A minibinder against a Zooshikellaceae PIN domain protein

The binder covered a surface of helices and adjoining loops on a PIN domain-containing protein from Zooshikellaceae, where aliphatic and aromatic side chains lay among polar and charged ones. All structures and all changes in binding described here came from computation, and none was measured.

Target sequence: MFGLDTNVLVRYIAQDDPKQSKIATELIETKLSDDVPGYITAIAVVEVFWVLKRSYKVEKENLIDILSKLLTTKKFVIENHREVWRALRVYQKGNGDFSDALIATLCLNNDCAAVYTFDKKACSVGMTRLDK

Starting binder, 73 residues: QARADLRSARQLRKYGKEFAIWMRIALLSGDMSISEFIEILEPFADDEEREALRKVKSGSELVAWYYRFIEKA

Computed backbone of the complex, before any changes:
């Protein structure tokens, strides 16, 4: 099993770096399989989301679809896969950021009674505002 | 999912890299095939572009074709 960093995933998906996109493609398409999967951390999932949103201007509806497809890729093993899926659904329904939805989901799955924030928008993805 | 309101190369170009990213991940996940994307893209291509599109055999070739296609406008 091989770990995949954020930039390897982005180079594979976007195909906009002639050298690195080719190297990433070779790794993912010839070295990885259902029996030898790629491992992706929850942090890398959040970073891929940010890069697609900020650098590639991908809209929310497509970000959700892209991450859903990433999560259903058989040759990938996602850290906290269940919580990442739940965070994606929470993100879809709210106005907050995906990273806040994941923070909230991970905390609540660890028996936290509440997840505190100063960010008003994070309340829509499961956090509780401290300064109100 | 292909957008039902795509009617011209100009509309397709408006999505730019976002559509290329979507194509790539859809192929990776198995939700879409190369042939399905060729069917979607073929109506917007001129004769020379269409000939090249029909020879595409990999996702990397498809995205490379698509980048050339949107750059032309």
């Amino acid at each position: 099993m091989f770990g995949l960093d954020t930039n390897v995933l982005v180079r594979y998906i976007a195909q906009d770096d002639p050298k690195q996109s080719k190297i990433a493609t070779e790794l993912i398409e010839t070295k990885l399989s259902d029996d030898v999967p790629g491992y992706i951390t929850a942090i890398a999932v959040v970073e891929v989301f940010w890069v697609l949103k900020r650098s590639y201007k991908v809209e929310k509806e497509n970000l959700i679809d892209i991450l859903s497809k990433l999560l259903t890729t058989k040759k990938f093993v996602i850290e906290n896969h269940r919580e990442v899926w739940r965070a994606l659904r929470v993100y879809q329904k709210g106005n907050g950021d995906f990273s806040d939805a994941l923070i909230a989901t991970l905390c609540l799955n660890n028996d936290c009674a509440a997840v505190y924030t100063f960010d008003k928008k994070a309340c829509s993805v499961g956090m509780t505002r401290l300064d109100k | 999912q292909a957008r039902a309101d795509l009617r011209s190369a100009r509309q397709l170009r408006k999505y730019g890299k976002e559509f290329a990213i979507w194509m790539r991940i859809a192929l990776l996940s198995g939700d879409m095939s190369i042939s399905e994307f060729i069917e979607i893209l073929e109506p917007f291509a001129d004769d020379e572009e269409r000939e090249a599109l029909r020879k595409v055999k990999s996702g990397s070739e498809l995205v490379a074709w698509y980048y050339r296609f949107i750059e032309k406008a």

The starting binder met this surface mainly through helix 2, with further contacts from the following loop and helix 5. Each mutant was made from the best design so far, the incumbent, and compared with it. All substitutions were in the binder.

1. I21V shortened an isoleucine in helix 2 that rested against target Ile13, Ala14, Leu52 and Tyr56. By the model's reckoning, the mutant was a far weaker binder than the incumbent, and Ile21 stayed. No reliable bound pose emerged. Valine is only one carbon smaller, which suggested that this hydrophobic patch needed the full reach of isoleucine.

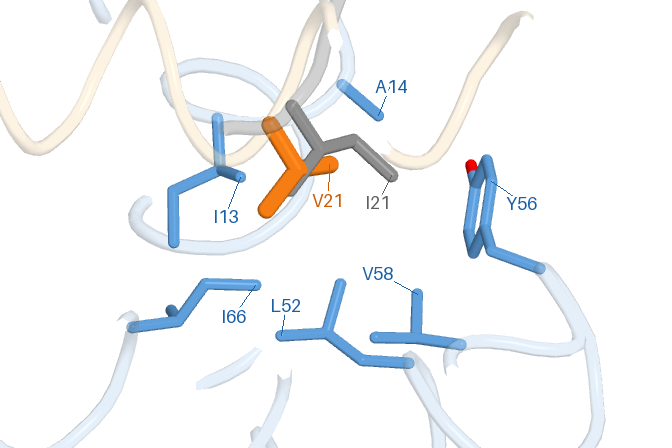
I21V is shown with the old side chain in gray, the new one in orange, and target residues including Ile13, Ala14, Leu52 and Tyr56 in blue. These views use one predicted model apiece and draw its polar contacts as dashes; a bond that most other predictions lack is treated as absent in the text.

2. K17E reversed the charge of a helix 2 lysine that formed a salt bridge with target Asp16 and lay against target Tyr56. Scoring suggested poorer binding to the target, so the lysine was kept. The mutant could not be placed with confidence. Glutamate probably turned an attraction to the aspartate into a repulsion.

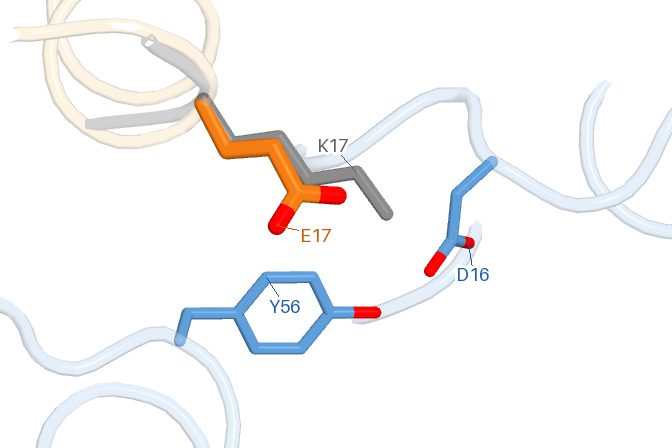
K17E is shown with target Asp16 and Tyr56.

3. D31G and G59A came together. The loop residue Asp31 had leaned on target Lys69 in a salt bridge, while Gly59 in helix 5 had no steady target contact. Predicted binding worsened greatly, and both were discarded. The bound arrangement was uncertain. A lost charge pair and a looser loop were plausible causes, but an effect of alanine on helix 5 could not be excluded.

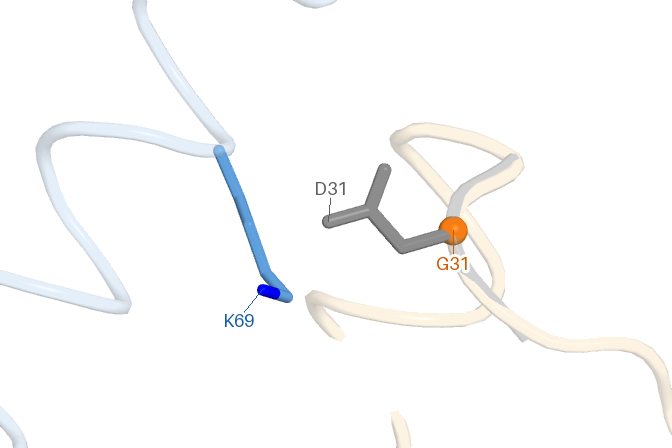
D31G is shown near target Lys69, with the mutant laid onto the earlier design's pose.

4. K17R and R24E changed two helix 2 residues. Lys17 had contacted target Asp16 and Tyr56. Arg24 had lain against target Tyr12, Ile13 and Gln15, hydrogen-bonded to the target's Tyr12 backbone and Thr25, and paired with target Glu29. With these substitutions, the modelled association seemed to deteriorate sharply, and the incumbent stood. No dependable pose was found. K17R preserved its charge, so repulsion between binder Glu24 and target Glu29 was a natural suspect, although neither substitution was tested alone.

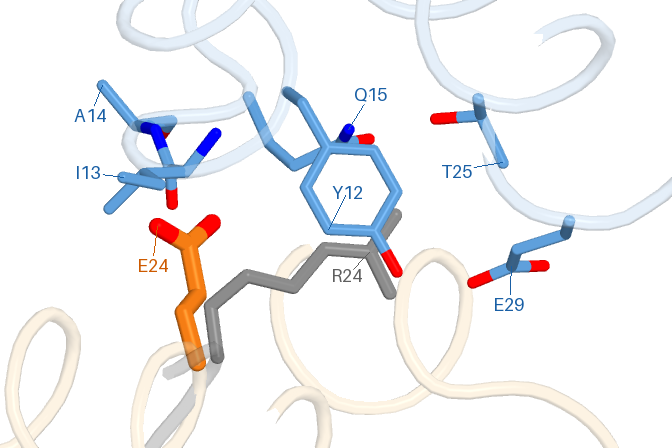
R24E is shown with target Tyr12, Ile13, Gln15, Thr25 and Glu29, the mutant laid onto the earlier design's pose.

5. V63S replaced a helix 5 valine that touched target Gln15. Per the model, it probably boosted affinity for the target, and the mutant became the incumbent. Ser63 still touched the same glutamine. A small polar side chain may have suited that amide better than a branched hydrocarbon did, though no new hydrogen bond appeared to explain the gain.

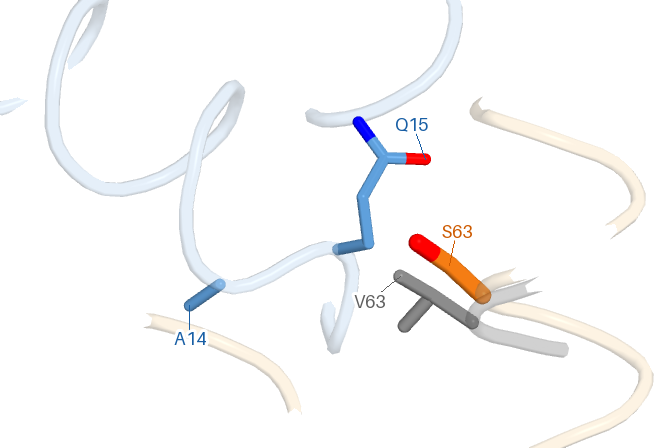
V63S is shown with target Ala14 and Gln15.

6. R3D altered a loop arginine with no steady target contact, and L28M replaced a helix 2 leucine nestled against target Tyr12, Thr73 and Phe76. The model reckoned this mutant a much weaker binder than the incumbent, and it was dropped. Its pose was unresolved. Flexible methionine may have fitted the aromatic patch less snugly than leucine, or the new aspartate may have been unwelcome near the target's acidic residues; the two effects were not separated.

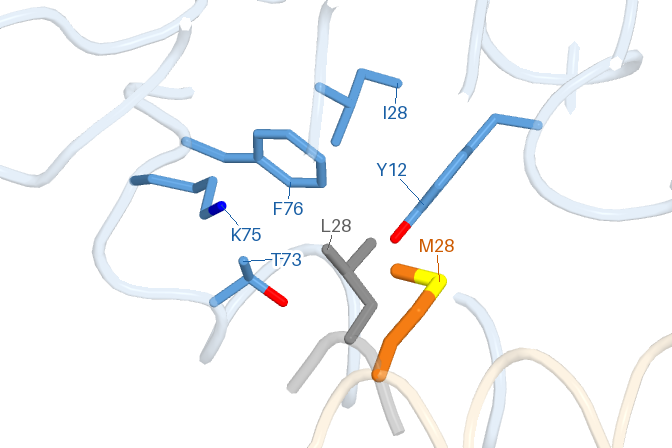
L28M is shown with target Tyr12, Ile28, Thr73, Lys75 and Phe76.

7. R24Y exchanged the arginine that lay along target Tyr12, Ile13 and Gln15 and reached target Thr25 and Glu29. Scoring suggested far poorer binding, and the incumbent was unchanged. The model gave no trustworthy pose. Tyrosine gave up the salt bridge, and its broad, rigid ring probably could not follow the path of a slender, flexible chain.

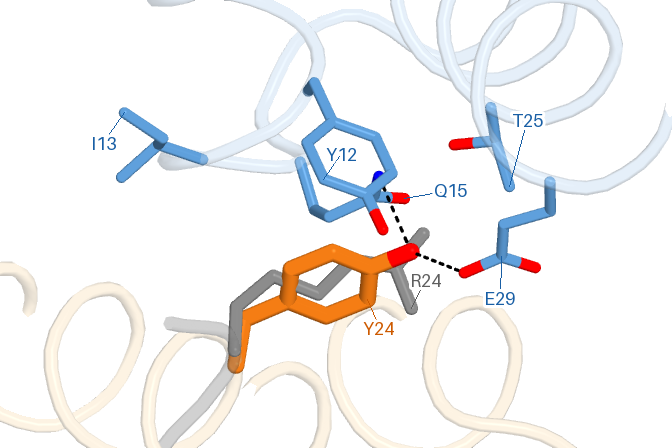
R24Y is shown with target Tyr12, Ile13, Gln15, Thr25 and Glu29.

8. W22A and Y67R replaced two aromatic residues. Trp22 in helix 2 had hydrogen-bonded to target Asp65 and rested on target Lys69, while Tyr67 in helix 5 had hydrogen-bonded to the backbone of target Ala14 and touched target Gln15. Computed binding worsened greatly, and neither was retained. No convincing complex formed in the model. Both helices may have lost an anchor, but the share of each substitution was unknown.

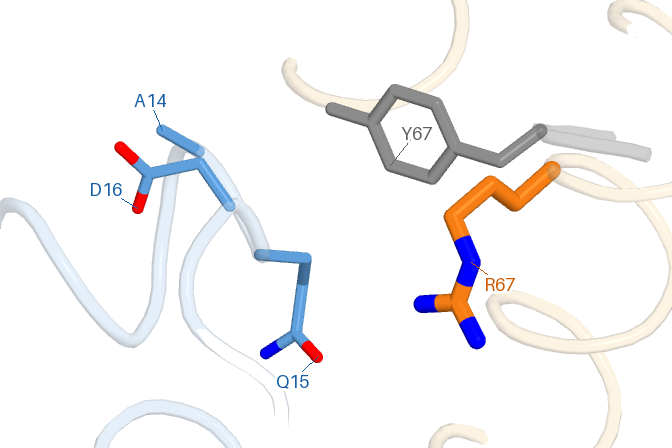
Y67R is shown with target Ala14, Gln15 and Asp16.

9. Y67N put a short amide in place of the tyrosine that reached target Ala14 and Gln15. With Y67N, the predicted association seemed to deteriorate, so Tyr67 remained. Asn67 made no steady target contact. The salt bridge from binder Lys17 to target Asp16 also vanished, as did the contact of binder Ser63 with target Gln15. Asparagine can donate a hydrogen bond, but was probably too short to deliver it here.

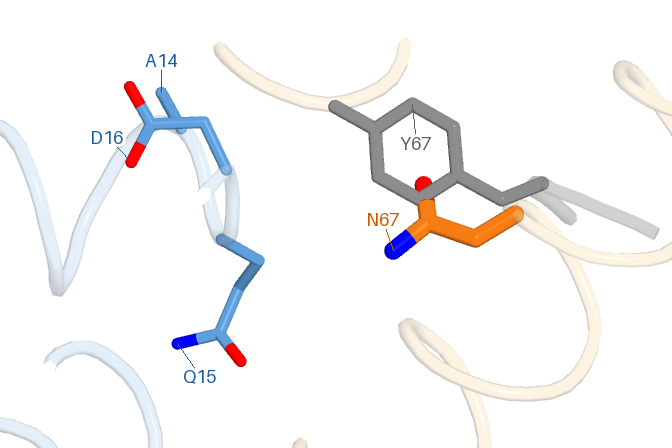
Y67N is shown with target Ala14, Gln15 and Asp16.

10. S63A removed the hydroxyl from the helix 5 serine beside target Gln15. Per the model, it probably lowered affinity by a wide margin, and Ser63 was kept. The mutant had no reliable pose. Since serine outperformed both valine and alanine, its polarity seemed to matter more than small size alone, although the contacts did not account for so large a loss.

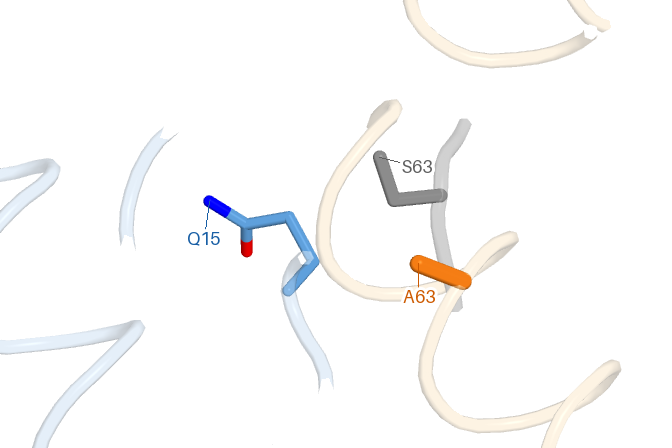
S63A is shown with target Gln15.

11. R3Y replaced the loop arginine near the binder's N terminus, which had no steady partner on the target. By the model's reckoning, the mutant was a stronger binder than the incumbent and took its place. Tyr3 lay against target Asn62 and hydrogen-bonded to it, while binder Glu18 lost its hydrogen bond to the backbone of target Glu59. A ring with a polar tip apparently gave the loop a foothold worth that exchange.

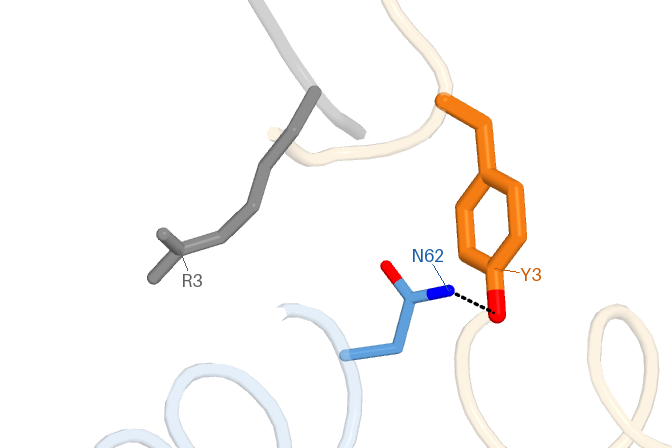
R3Y is shown with target Asn62, the old binder laid onto the new pose.

12. S29T added a methyl group to a helix 2 serine that touched target Lys69. Scoring suggested poorer binding, and Ser29 stayed. The pose shifted and Thr29 met target Asp65 instead. Binder Arg24 gained a hydrogen bond to the target's Ile13 backbone, and binder Leu28 reached target Ile13 and Ile66. However, binder Tyr3 left target Asn62, and binder Glu18 left target Val58. The branched side chain may have been too bulky for the original seating.

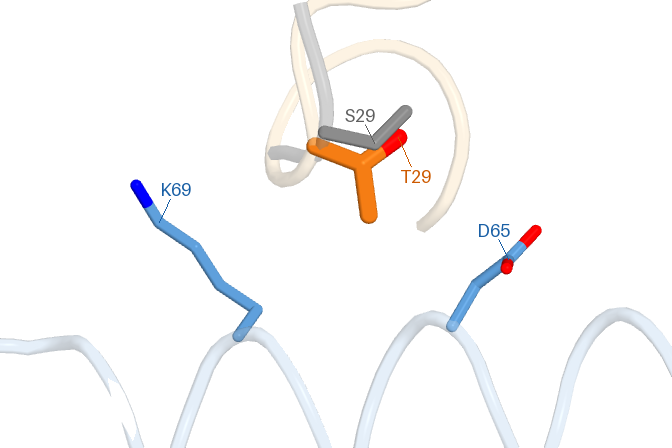
S29T is shown with target Asp65 and Lys69, the old binder laid onto the new pose.

13. Y67L substituted leucine for the tyrosine that hydrogen-bonded to the target's Ala14 backbone and lay on target Gln15. Predicted binding worsened markedly, and the mutant was set aside. Leu67 only grazed the glutamine. As with asparagine, binder Lys17 lost its salt bridge and binder Ser63 its contact. Hydrophobic bulk apparently could not stand in for tyrosine's length and hydroxyl.

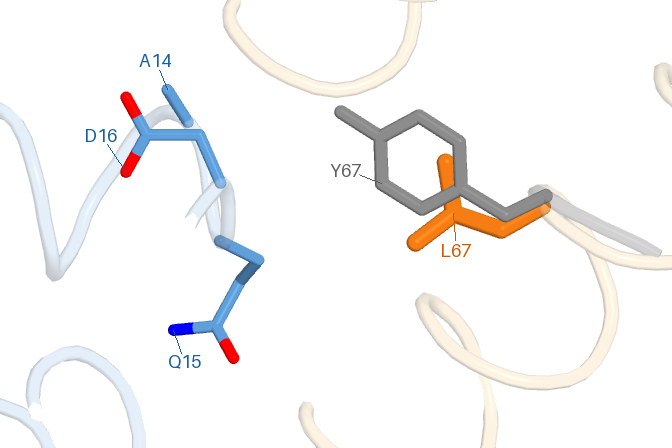
Y67L is shown with target Ala14, Gln15 and Asp16.

14. Y3T put a smaller hydroxyl-bearing residue where the loop tyrosine had engaged target Asn62. With Y3T, the computed association seemed to deteriorate severely, and Tyr3 was retained. The model could not settle on a pose. Threonine probably fell short of the asparagine, but that alone did not explain the size of the loss, since earlier designs had docked without this contact.

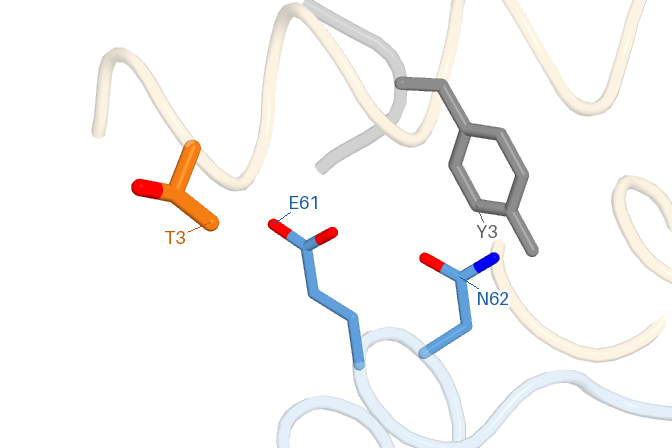
Y3T is shown with target Glu61 and Asn62, the mutant laid onto the earlier design's pose.

15. Y3D and E18R replaced two residues that hydrogen-bonded to target Asn62; Glu18, in helix 2, had also touched target Val58. Per the model, the pair probably lowered affinity greatly, and both were discarded. In a shifted pose, Asp3 had no steady contact and Arg18 merely brushed target Lys57. Binder Arg24 and Ile25 gained contacts, but binder Lys17 lost its salt bridge, binder Ile21 left target Ile13 and Leu52, and binder Asp31 approached the like-charged target Asp65. This displacement probably caused the loss, though it could not be assigned to either substitution.

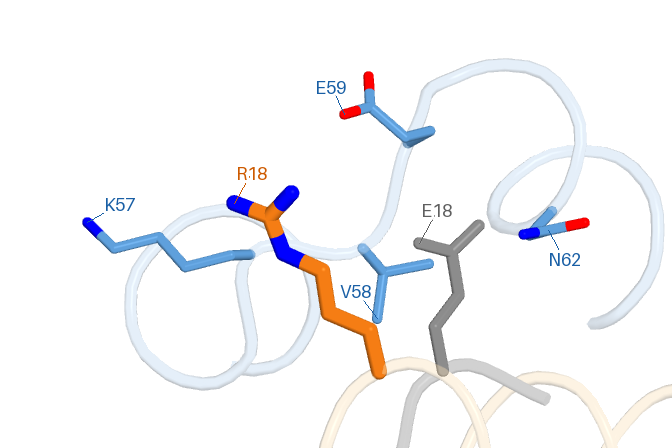
E18R is shown with target Lys57, Val58, Glu59 and Asn62.

16. R24M and I25A changed neighbors in helix 2. Arg24 had made polar contacts with target Tyr12, Thr25 and Glu29 besides its packing, and Ile25 had rested on target Ile66, Lys69 and Leu70. The model reckoned this mutant a stronger binder than the incumbent, and both were carried forward. Met24 kept the packing against target Tyr12, Ile13 and Gln15 without the polar bonds, and Ala25 still touched target Ile66 and Lys69. Binder Glu18 regained its hydrogen bond to the target's Glu59 backbone and binder Ser60 formed one to target Gln15, while binder Asp31 no longer pressed against target Lys69. Methionine may have mimicked arginine's flexible stem while alanine let the helix settle differently, but neither could be credited alone.

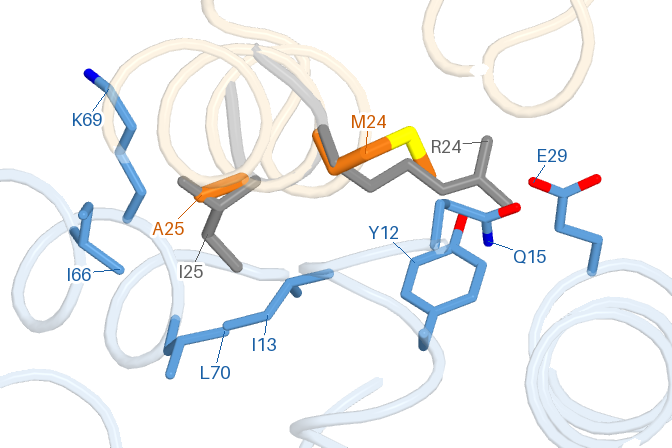
R24M and I25A are shown with target Tyr12, Ile13, Gln15, Glu29, Ile66, Lys69 and Leu70.

17. E18P placed proline in helix 2, where glutamate had touched target Val58 and Asn62 and hydrogen-bonded to that asparagine and the target's Glu59 backbone. Scoring suggested better binding, and the mutant became the incumbent. Pro18 kept only the Val58 contact. Binder Ala2 now lay against target Asn62 and Asp65, and binder Lys17 added packing against target Asp16. Proline often disrupts helices, but here its compact ring may have suited the valine while making room for the binder's N terminus.

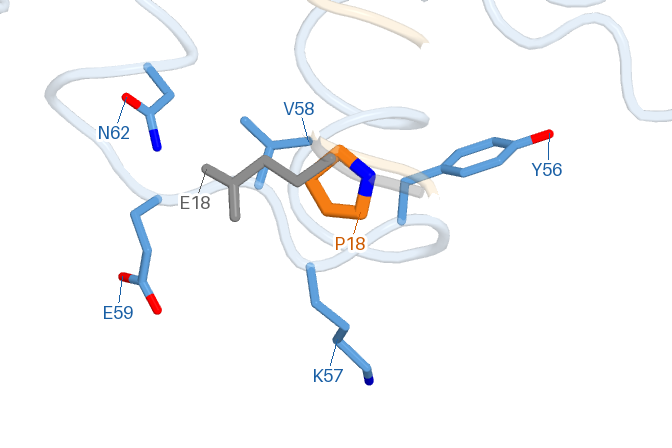
E18P is shown with target Tyr56, Lys57, Val58, Glu59 and Asn62.

18. Y67A trimmed the helix 5 tyrosine, which still hydrogen-bonded to the target's Ala14 backbone and now touched target Asp16. Predicted binding worsened, and the incumbent stood. Ala67 had no steady target contact. Binder Lys17 traded its salt bridge for packing and a backbone hydrogen bond with target Ala14, binder Trp22 gained packing against target Asp65, and binder Ile21 lost touch with target Ile66. The lysine seemed to take over the tyrosine's partner at the cost of its own.

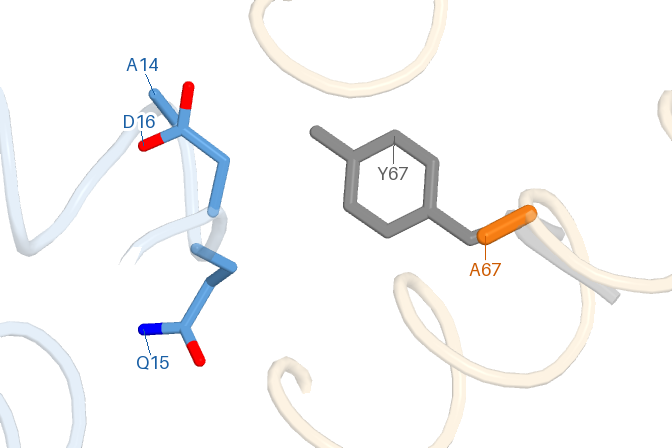
Y67A is shown with target Ala14, Gln15 and Asp16.

The best design was mutant 17, which carried R3Y, E18P, R24M, I25A and V63S. It was predicted to bind far better than the starting design, and its interface was modelled with confidence.

Final sequence: QAYADLRSARQLRKYGKPFAIWMMAALLSGDMSISEFIEILEPFADDEEREALRKVKSGSELSAWYYRFIEKA

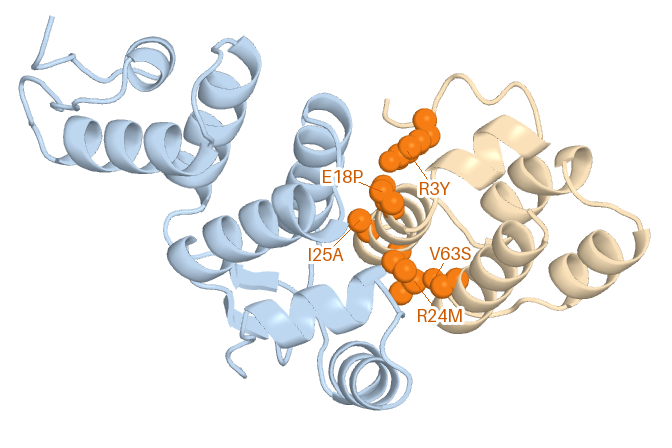
The final complex is shown with the target in pale blue, the binder in pale orange, and the side chains that differ from the start as orange spheres.

The predictions favored a binder that laid a closely fitted, nonpolar helix face on this target. Binder Ile21 filled the patch around target Ile13, Leu52 and Tyr56, where even valine fell far short, and binder Leu28 covered target Tyr12 and Phe76. Position 24 seemed to need a long, flexible side chain, whose positive charge was dispensable when methionine came with Ala25. Compact residues suited positions 18 and 29, with proline preferred to glutamate and serine to threonine.

Around that face, the predictions favored polar groups with the right reach: lysine at 17 for target Asp16, tyrosine at 3 for target Asn62, serine at 63 beside target Gln15, and tyrosine at 67 for the target's Ala14 backbone. Binder Trp22 and Asp31 paired with target Asp65 and Lys69, though, like binder Leu28, they were changed only in double mutants. The choices to avoid, by these predictions, were an acid at 17, a shorter side chain at 21, an aromatic ring at 24, branching at 29, loss of the hydroxyl at 63, and shorter replacements for the tyrosines at 3 and 67.